Step notes: a 74-residue minibinder against dihydrofolate reductase

The target is dihydrofolate reductase from Patellogastropoda, the true limpets.
Target sequence: MKIVTAMCNESRGIGFKNALPWPKLPGDYKHYRGLVAPKYTGEKTANIKGRLTWLSTDHSESNQPGVINIVITTLPKESLKSSKVHYTSESLSEAHQLALECGIKEDNIWIMGGHGIYKDAIAHPECSHLYLTRIYKEFDSDVTLPAFEHQFQKKRDLTIPDNVQEENGVRYQFEVYERT
Starting binder sequence: YYFMSAGLDPEERALYYRMMDEAEAELARLEAELERAAGGGLSEREREAARMEVYWERREEFLERLAELRRRRQ
Structures and outcomes alike are computed, not measured: a prediction model's view of the interface, not a binding assay, settles each verdict.

Step 1. The substitution is R13N/Y17R/R45I. Arg13 and Tyr17 sit on the binder's helix 2 and Arg45 on helix 3. The model does not settle on a placement for the starting binder, so what these side chains touch cannot be read. Here R13N/Y17R/R45I is predicted to lower binding, and the template stays as it was. The new side chains have no reliable placement either, so the contacts give no reason, and the three changes cannot be told apart.

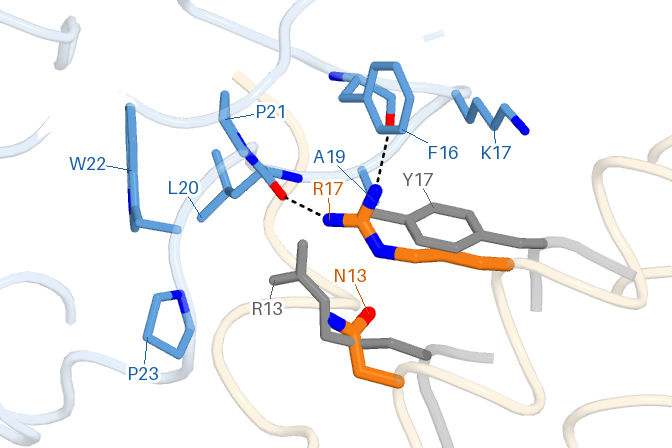
Close-up of R13N/Y17R on the binder, old side chains gray, new ones orange and target residues blue, among them Phe16, Lys17, Ala19 and Trp22. Throughout, dashed lines are the polar contacts of just the one model drawn; the discussion ignores those that don't recur across predictions.

Step 2. The substitution is D21Y, which puts a large, mostly nonpolar ring in place of a negative charge on helix 2. Asp21's partners in the template are unknown, again for want of a trusted pose. Flagging D21Y: probably looser than the running best, by prediction, so Asp21 is kept. Tyr21 has no dependable contacts. As a single change, though, it does tie the predicted loss to this position, and the missing charge is a possible cause.

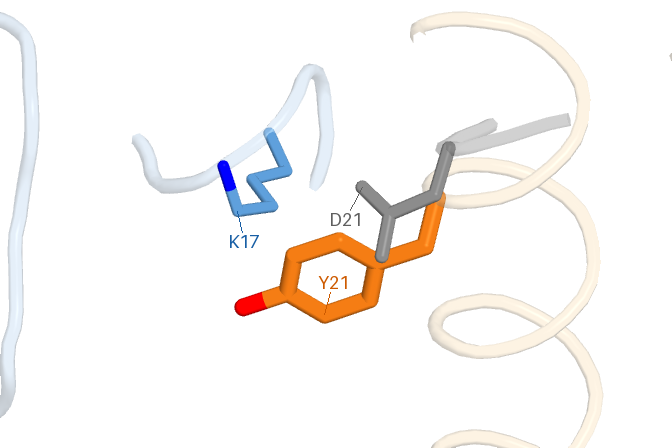
Close-up of D21Y, with the target's Lys17 drawn.

Step 3. The substitution is A6Q/Y17K/W56Q: Ala6 on helix 1, Tyr17 on helix 2, Trp56 on helix 3. Two of the three exchange an aromatic ring for a polar or charged chain. None of the old residues has a contact that can be trusted. Upon A6Q/Y17K/W56Q, the complex with the target is predicted to form less readily, and the template is unchanged. No new contacts can be read, and the loss cannot be assigned to any one of the three.

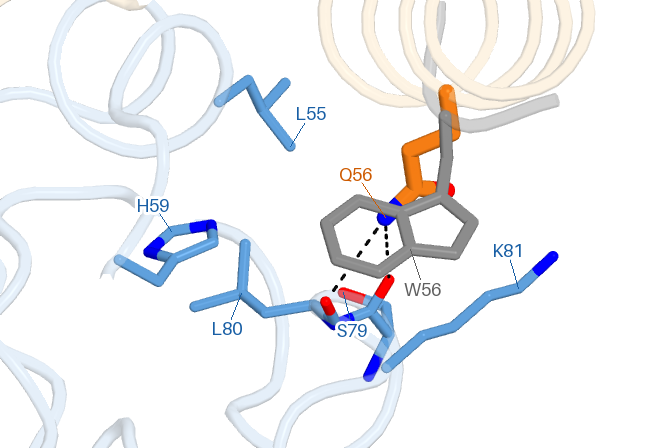
Close-up of W56Q, with the target's Leu55, His59, Ser79, Leu80 and Lys81 drawn.

Step 4. The substitution is Y1K/A49E/E53V. Tyr1 lies in the loop at the start of the chain, while Ala49 and Glu53 are on helix 3, where one negative charge is added and another removed. Their contacts in the template remain undefined. Relative to the running best, Y1K/A49E/E53V seems, in the model, to disfavor complex formation with the target. The template is kept. With no reliable contacts before or after, the cause stays open.

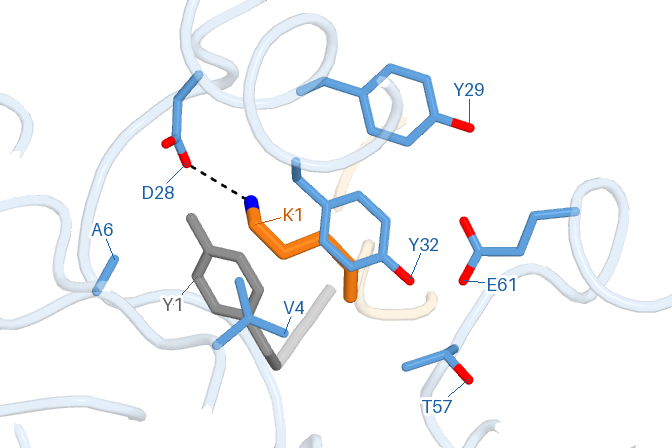
Close-up of Y1K, with target residues including Asp28, Tyr29, Tyr32 and Glu61 drawn.

Step 5. The substitution is Y1L/Y17K/R59I, which returns to the loop and helix 2 and adds Arg59 on helix 3. The old residues still cannot be assigned partners. Think of Y1L/Y17K/R59I as a predicted downgrade to binding, not carried forward. The new pose is no more certain. Position 17 has now taken a positive charge in three losing combinations, which is suggestive but not proof, since other changes came along each time.

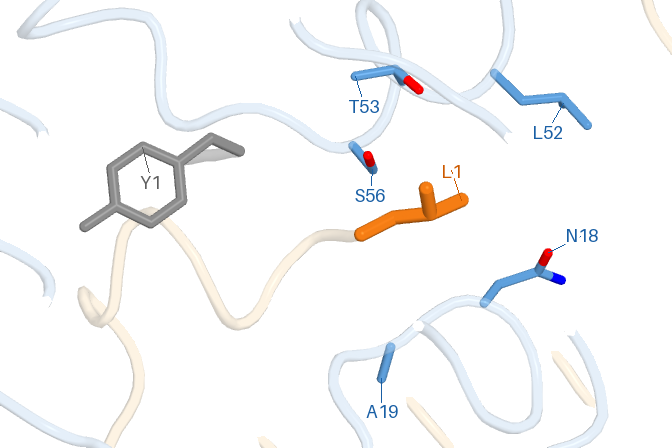
Close-up of Y1L, the old binder laid onto the new pose, with the target's Asn18, Ala19, Leu52, Thr53 and Ser56 drawn.

Step 6. The substitution is R59Q, on helix 3. It removes a positive charge but keeps a polar chain that can hydrogen bond. Arg59's own contacts are not yet resolved. Here R59Q is predicted to keep binding steady, and Arg59 stays in the template. Gln59 gains no readable contact, so the step says little about what this position does.

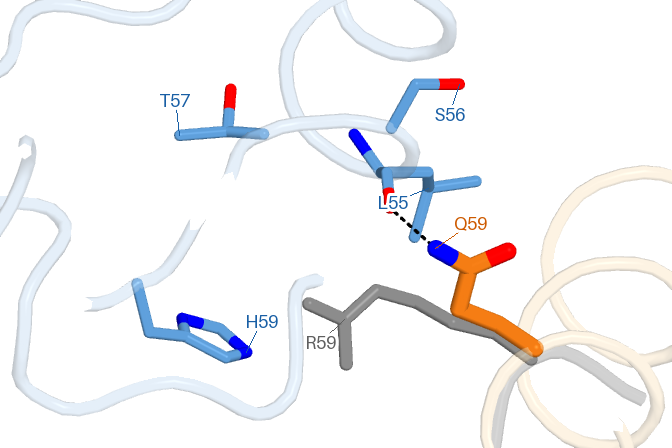
Close-up of R59Q, with the target's Leu55, Ser56, Thr57 and His59 drawn.

Step 7. The substitution is A49K, a small residue on helix 3 replaced by a long, positively charged one. Ala49 has no defined partner in the template. Flagging A49K: probably indistinguishable from the running best, as modelled, so Ala49 remains. Lys49 has no settled contact, and nothing in the structure speaks for or against it.

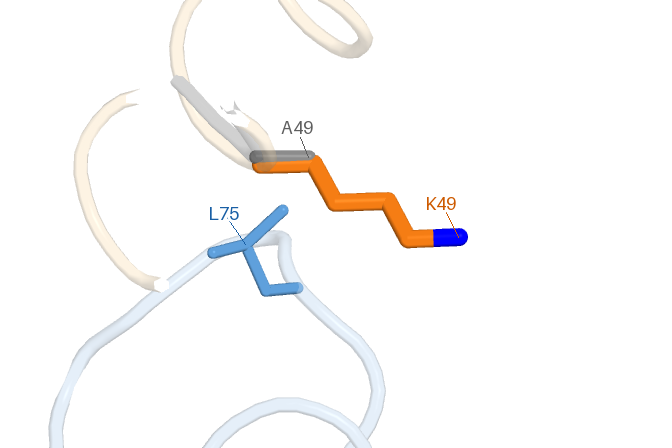
Close-up of A49K, with the target's Leu75 drawn.

Step 8. The substitution is A6W/Y16M/M52V, one change on each helix. The old residues have no dependable contacts. Upon A6W/Y16M/M52V, the complex with the target is predicted to form as readily as before, and the template is kept. This time contacts can be read: Trp6 lies against the target's Leu20 and Tyr29, Met16 against Ala19, and Val52 against Arg51, Leu55 and Leu75. Visible packing does not by itself bring a better prediction, and the contacts do not say why.

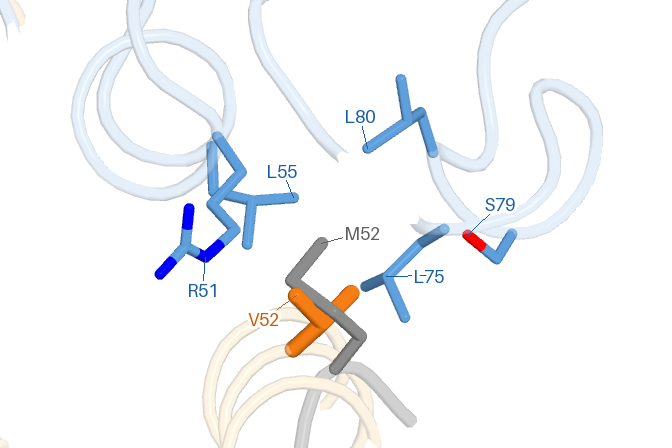
Close-up of M52V, with the target's Arg51, Leu55, Leu75, Ser79 and Leu80 drawn.

Step 9. The substitution is Y2G, which strips the whole side chain from the second loop residue. What Tyr2 touches in the template is not established. Relative to the running best, Y2G seems, by prediction, to leave complex formation with the target unaffected. Tyr2 is retained. Gly2 shows no readable contact. While the template itself lacks a trusted pose, a lost side chain may simply not register.

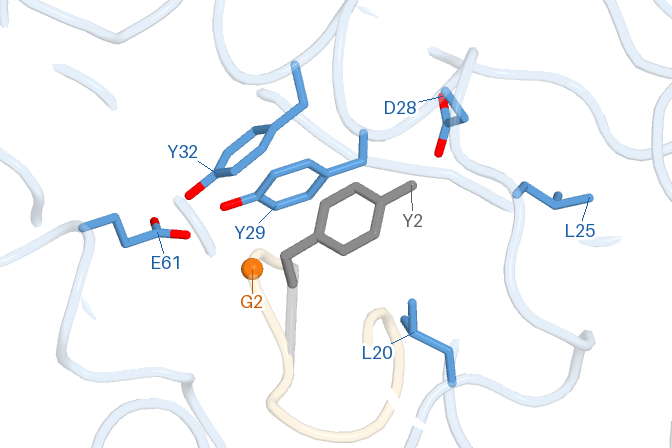
Close-up of Y2G, with target residues including Leu20, Asp28, Tyr29 and Tyr32 drawn.

Step 10. The substitution is Y17F, which takes only the hydroxyl group off the ring at helix 2. Tyr17 has no confirmed partner. Think of Y17F as a predicted upgrade to binding; Phe17 enters the template. The ring now rests against the target's Phe16, Lys17 and Ala19. A fully nonpolar aromatic face probably suits this patch, and a second positive charge beside Lys17 would plausibly not, in keeping with the earlier losing sets.

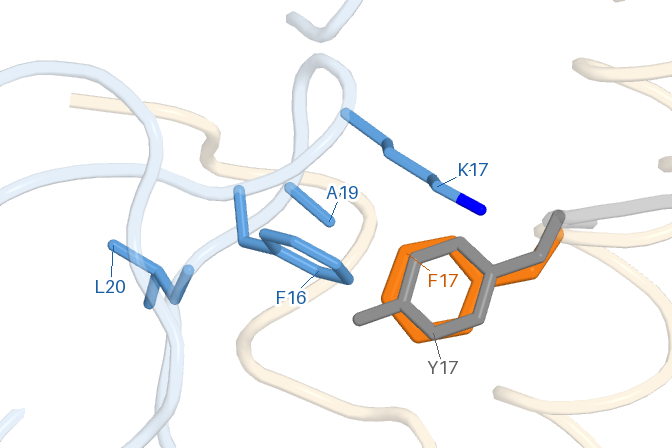
Close-up of Y17F, with the target's Phe16, Lys17, Ala19 and Leu20 drawn.

Step 11. The substitution is M4L/Y55R. On helix 1, Met4 packs against the target's Ser56 and shares a backbone-to-backbone hydrogen bond with it. On helix 3, Tyr55 packs on Leu52 and Leu55. Here M4L/Y55R is predicted to raise binding, and both changes join the template. Leu4 and Arg55 keep the contacts of the residues they replace, while the binder's Trp56 gains packing on the target's Trp54. So little changes that the contacts hardly explain the gain, and the two cannot be separated.

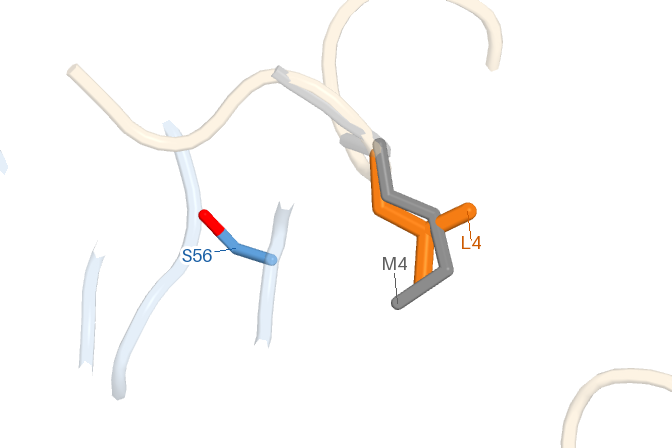
Close-up of M4L, with the target's Ser56 drawn.

Step 12. The substitution is R51L, on helix 3. The binder's Arg51 has no lasting contact with the target. Flagging R51L: probably much looser than the running best, in the model's estimate, so Arg51 stays. Leu51 finds no steady partner either; the changes are elsewhere. Glu48 loses its packing and salt bridge with the target's Arg51, Glu53 picks up a salt bridge to that same arginine, Met52 gains Leu52, and Tyr16 loses Asn18. The disturbed charge pairing may be part of the cost.

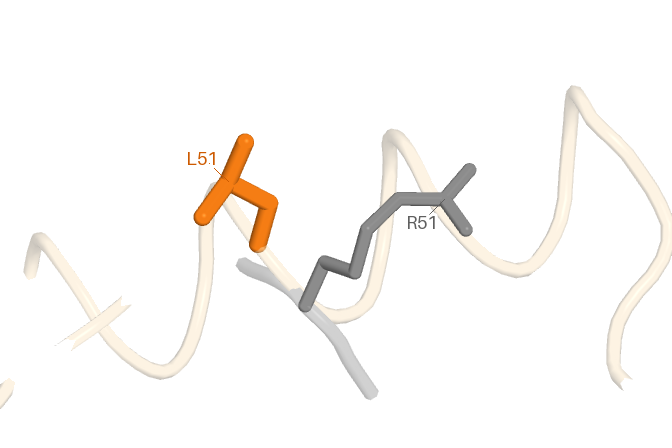
Close-up of R51L, the old binder laid onto the new pose, with no target residue close enough to be drawn.

Step 13. The substitution is F3W/R59S. Phe3, on helix 1, packs against the target's Tyr32 and Thr57. Arg59, on helix 3, hydrogen bonds through its side chain to the backbone of Leu55 and Thr57 and to His59, and also packs on Leu55. Upon F3W/R59S, the complex with the target is predicted to form far less readily, and neither change is kept. The trusted pose is lost. Serine is probably too short to replace arginine's several bonds, but the larger ring at position 3 may share the blame.

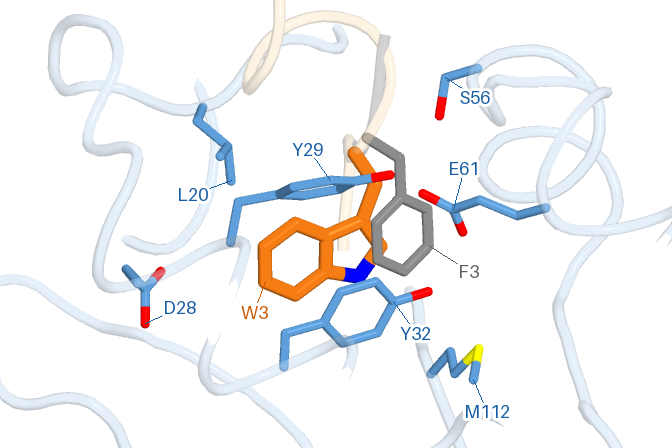
Close-up of F3W, with target residues including Asp28, Tyr32, Ser56 and Glu61 drawn.

Step 14. The substitution is L4M/A49L. Leu4 has its backbone bond and packing at the target's Ser56; Ala49 makes only slight contact with Leu75. Relative to the running best, L4M/A49L seems, as computed, to leave complex formation with the target unaffected, and the template stands. Met4 repeats Leu4's contacts. Leu49 packs on Leu75 and Pro76, and Arg45 also reaches Pro76, while Tyr16 loses Asn18. The added nonpolar contact may be offset by that loss.

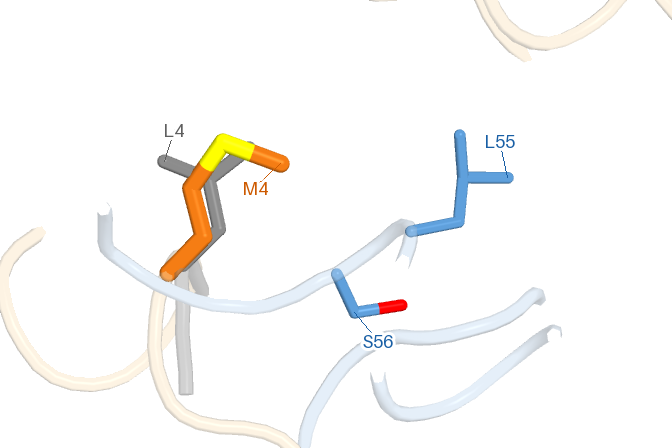
Close-up of L4M, with the target's Leu55 and Ser56 drawn.

Step 15. The substitution is S5L, on helix 1. Ser5 packs on the target's Ala19, and its side chain hydrogen bonds to the backbone of Leu20. Think of S5L as a large predicted downgrade to binding; Ser5 is kept. Leu5 has only a marginal contact with Ser56, and Phe17 loses Ala19, though Tyr2 gains a hydrogen bond to Asp28. The likely reason is that leucine is bulkier and its side chain cannot hydrogen bond.

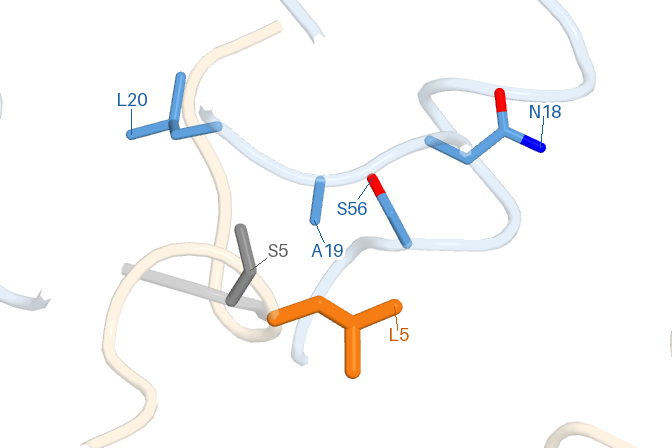
Close-up of S5L, with the target's Asn18, Ala19, Leu20 and Ser56 drawn.

Step 16. The substitution is F3S/R51L/R55Q. Phe3 packs on the target's Tyr32 and Thr57, the binder's Arg51 has no steady contact, and Arg55 packs on Leu52 and Leu55. Here F3S/R51L/R55Q is predicted to raise binding, and all three enter the template. Ser3 still packs on Tyr32, shares a backbone-to-backbone bond with Ser56, and hydrogen bonds through its side chain to Glu61 and the backbone of Asp58. Gln55 bonds to the target's Arg51 and packs on Leu55; Leu51 just grazes that arginine. Tyr2 gains Thr53, Ala6 gains Tyr29 and Met52 gains Leu55, while Tyr1 loses Thr5, Tyr16 loses Asn18 and Trp56 loses Trp54. New polar bonds probably help, though no single change can be credited. R51L, costly alone in step 12, is evidently tolerated in this company.

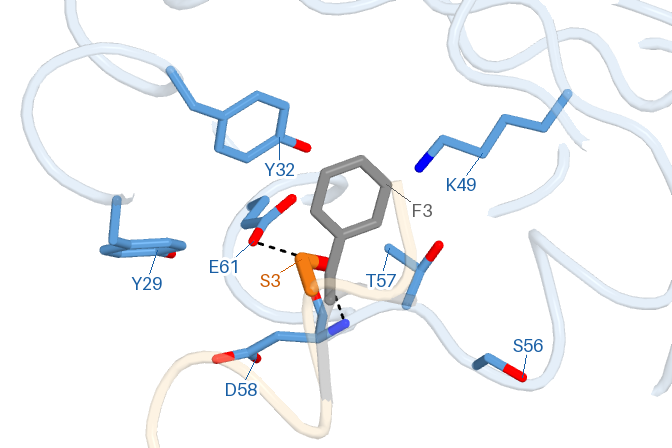
Close-up of F3S, with target residues including Tyr32, Ser56, Asp58 and Glu61 drawn.

Step 17. The substitution is F17I/R45S/E48M. Phe17 packs on the target's Phe16, Lys17 and Ala19. Arg45 has light contact with Thr74, Leu75 and Pro76. Glu48 packs on Arg51 and Leu75 and forms a salt bridge with Arg51. Flagging F17I/R45S/E48M: probably far looser than the running best, by prediction, and the template is unchanged. No reliable pose survives. Losing an aromatic ring and a charge pair together is a plausible cause, but their shares are unknown.

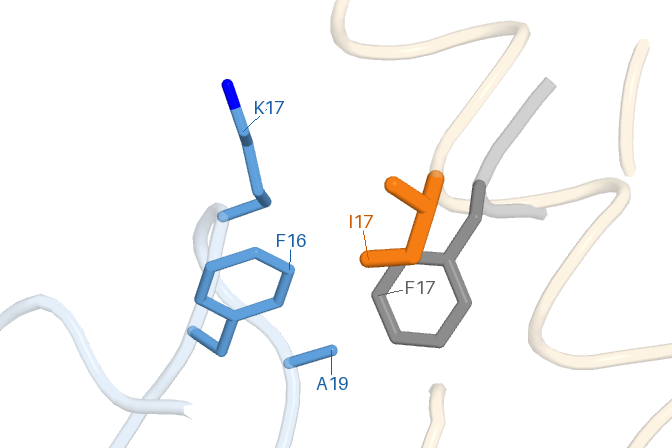
Close-up of F17I, with the target's Phe16, Lys17 and Ala19 drawn.

Step 18. The substitution is L8M/R13N. Leu8, in a loop, makes slight contact with the target's Lys24. Arg13, on helix 2, packs on Pro23 and hydrogen bonds through its side chain to the backbone of Leu20 and Trp22. Upon L8M/R13N, the complex with the target is predicted to form far less readily, and both old residues stay. The pose is no longer trusted. Asparagine is probably too short to keep arginine's contacts; L8M is the milder change, but its part is not isolated.

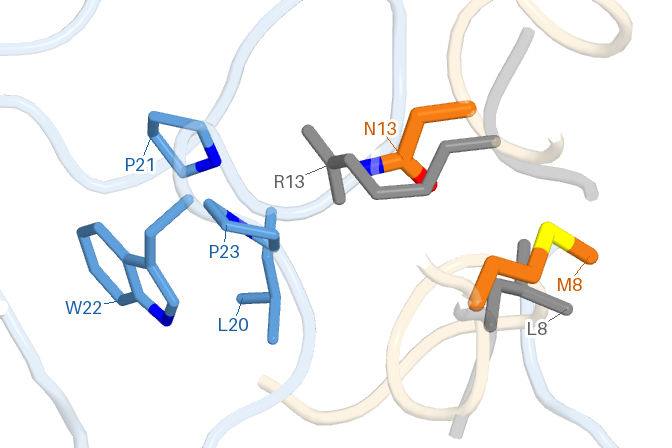
Close-up of L8M/R13N, with the target's Leu20, Pro21, Trp22 and Pro23 drawn.

The best design overall is the template from step 16, which differs from the start by F3S/M4L/Y17F/R51L/Y55Q. It is predicted to bind far better than the start, with a confidently placed interface.
Final binder sequence: YYSLSAGLDPEERALYFRMMDEAEAELARLEAELERAAGGGLSEREREAALMEVQWERREEFLERLAELRRRRQ

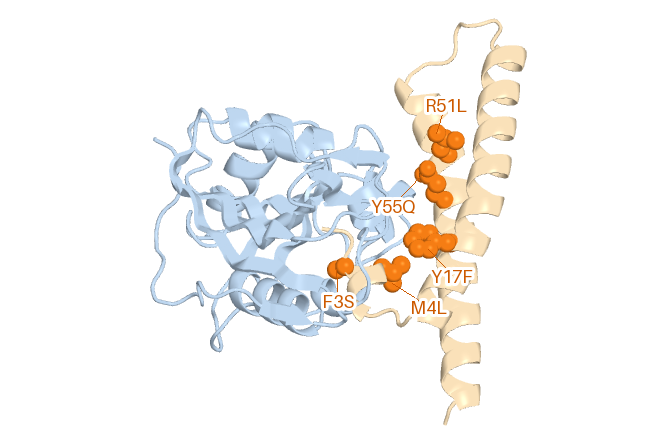
The whole final complex, target pale blue and binder pale orange, with the side chains that differ from the start as orange spheres.

What this target wants from a binder, as far as the predictions go, is a mix of snug nonpolar contact and well-placed polar bonds. Around the target's Phe16, Lys17 and Ala19, they favor phenylalanine at position 17; tyrosine ranks lower, and arginine, lysine and isoleucine appear only in losing combinations. Nearby, Asp21 pairs with Lys17, and replacing it alone is predicted to hurt.

On helix 1, the predictions favor small polar residues: Ser5 for the backbone of Leu20, with leucine a clear thing to avoid, and, less certainly, Ser3 for Asp58 and Glu61. Leucine and methionine look interchangeable at position 4. In the loop before it, Tyr1 and Tyr2 make broad contacts in the final model; lysine and leucine at position 1 occur only in losing sets, while Y2G was tried only before the pose was settled.

Long side chains that can hydrogen bond suit positions 13 and 59, where Arg13 reaches the backbone of Leu20 and Trp22 and Arg59 reaches Leu55, Thr57 and His59. Shortening either goes with a large predicted loss, though always alongside another change. On helix 3, Glu48 and Gln55 answer the target's Arg51, Glu53 pairs with Lys81, and Met52 and Trp56 supply nonpolar contact around Leu55. Position 49 gains nothing from lysine, or from leucine in a pair. Position 51 depends on its surroundings, so it is best judged together with its neighbors.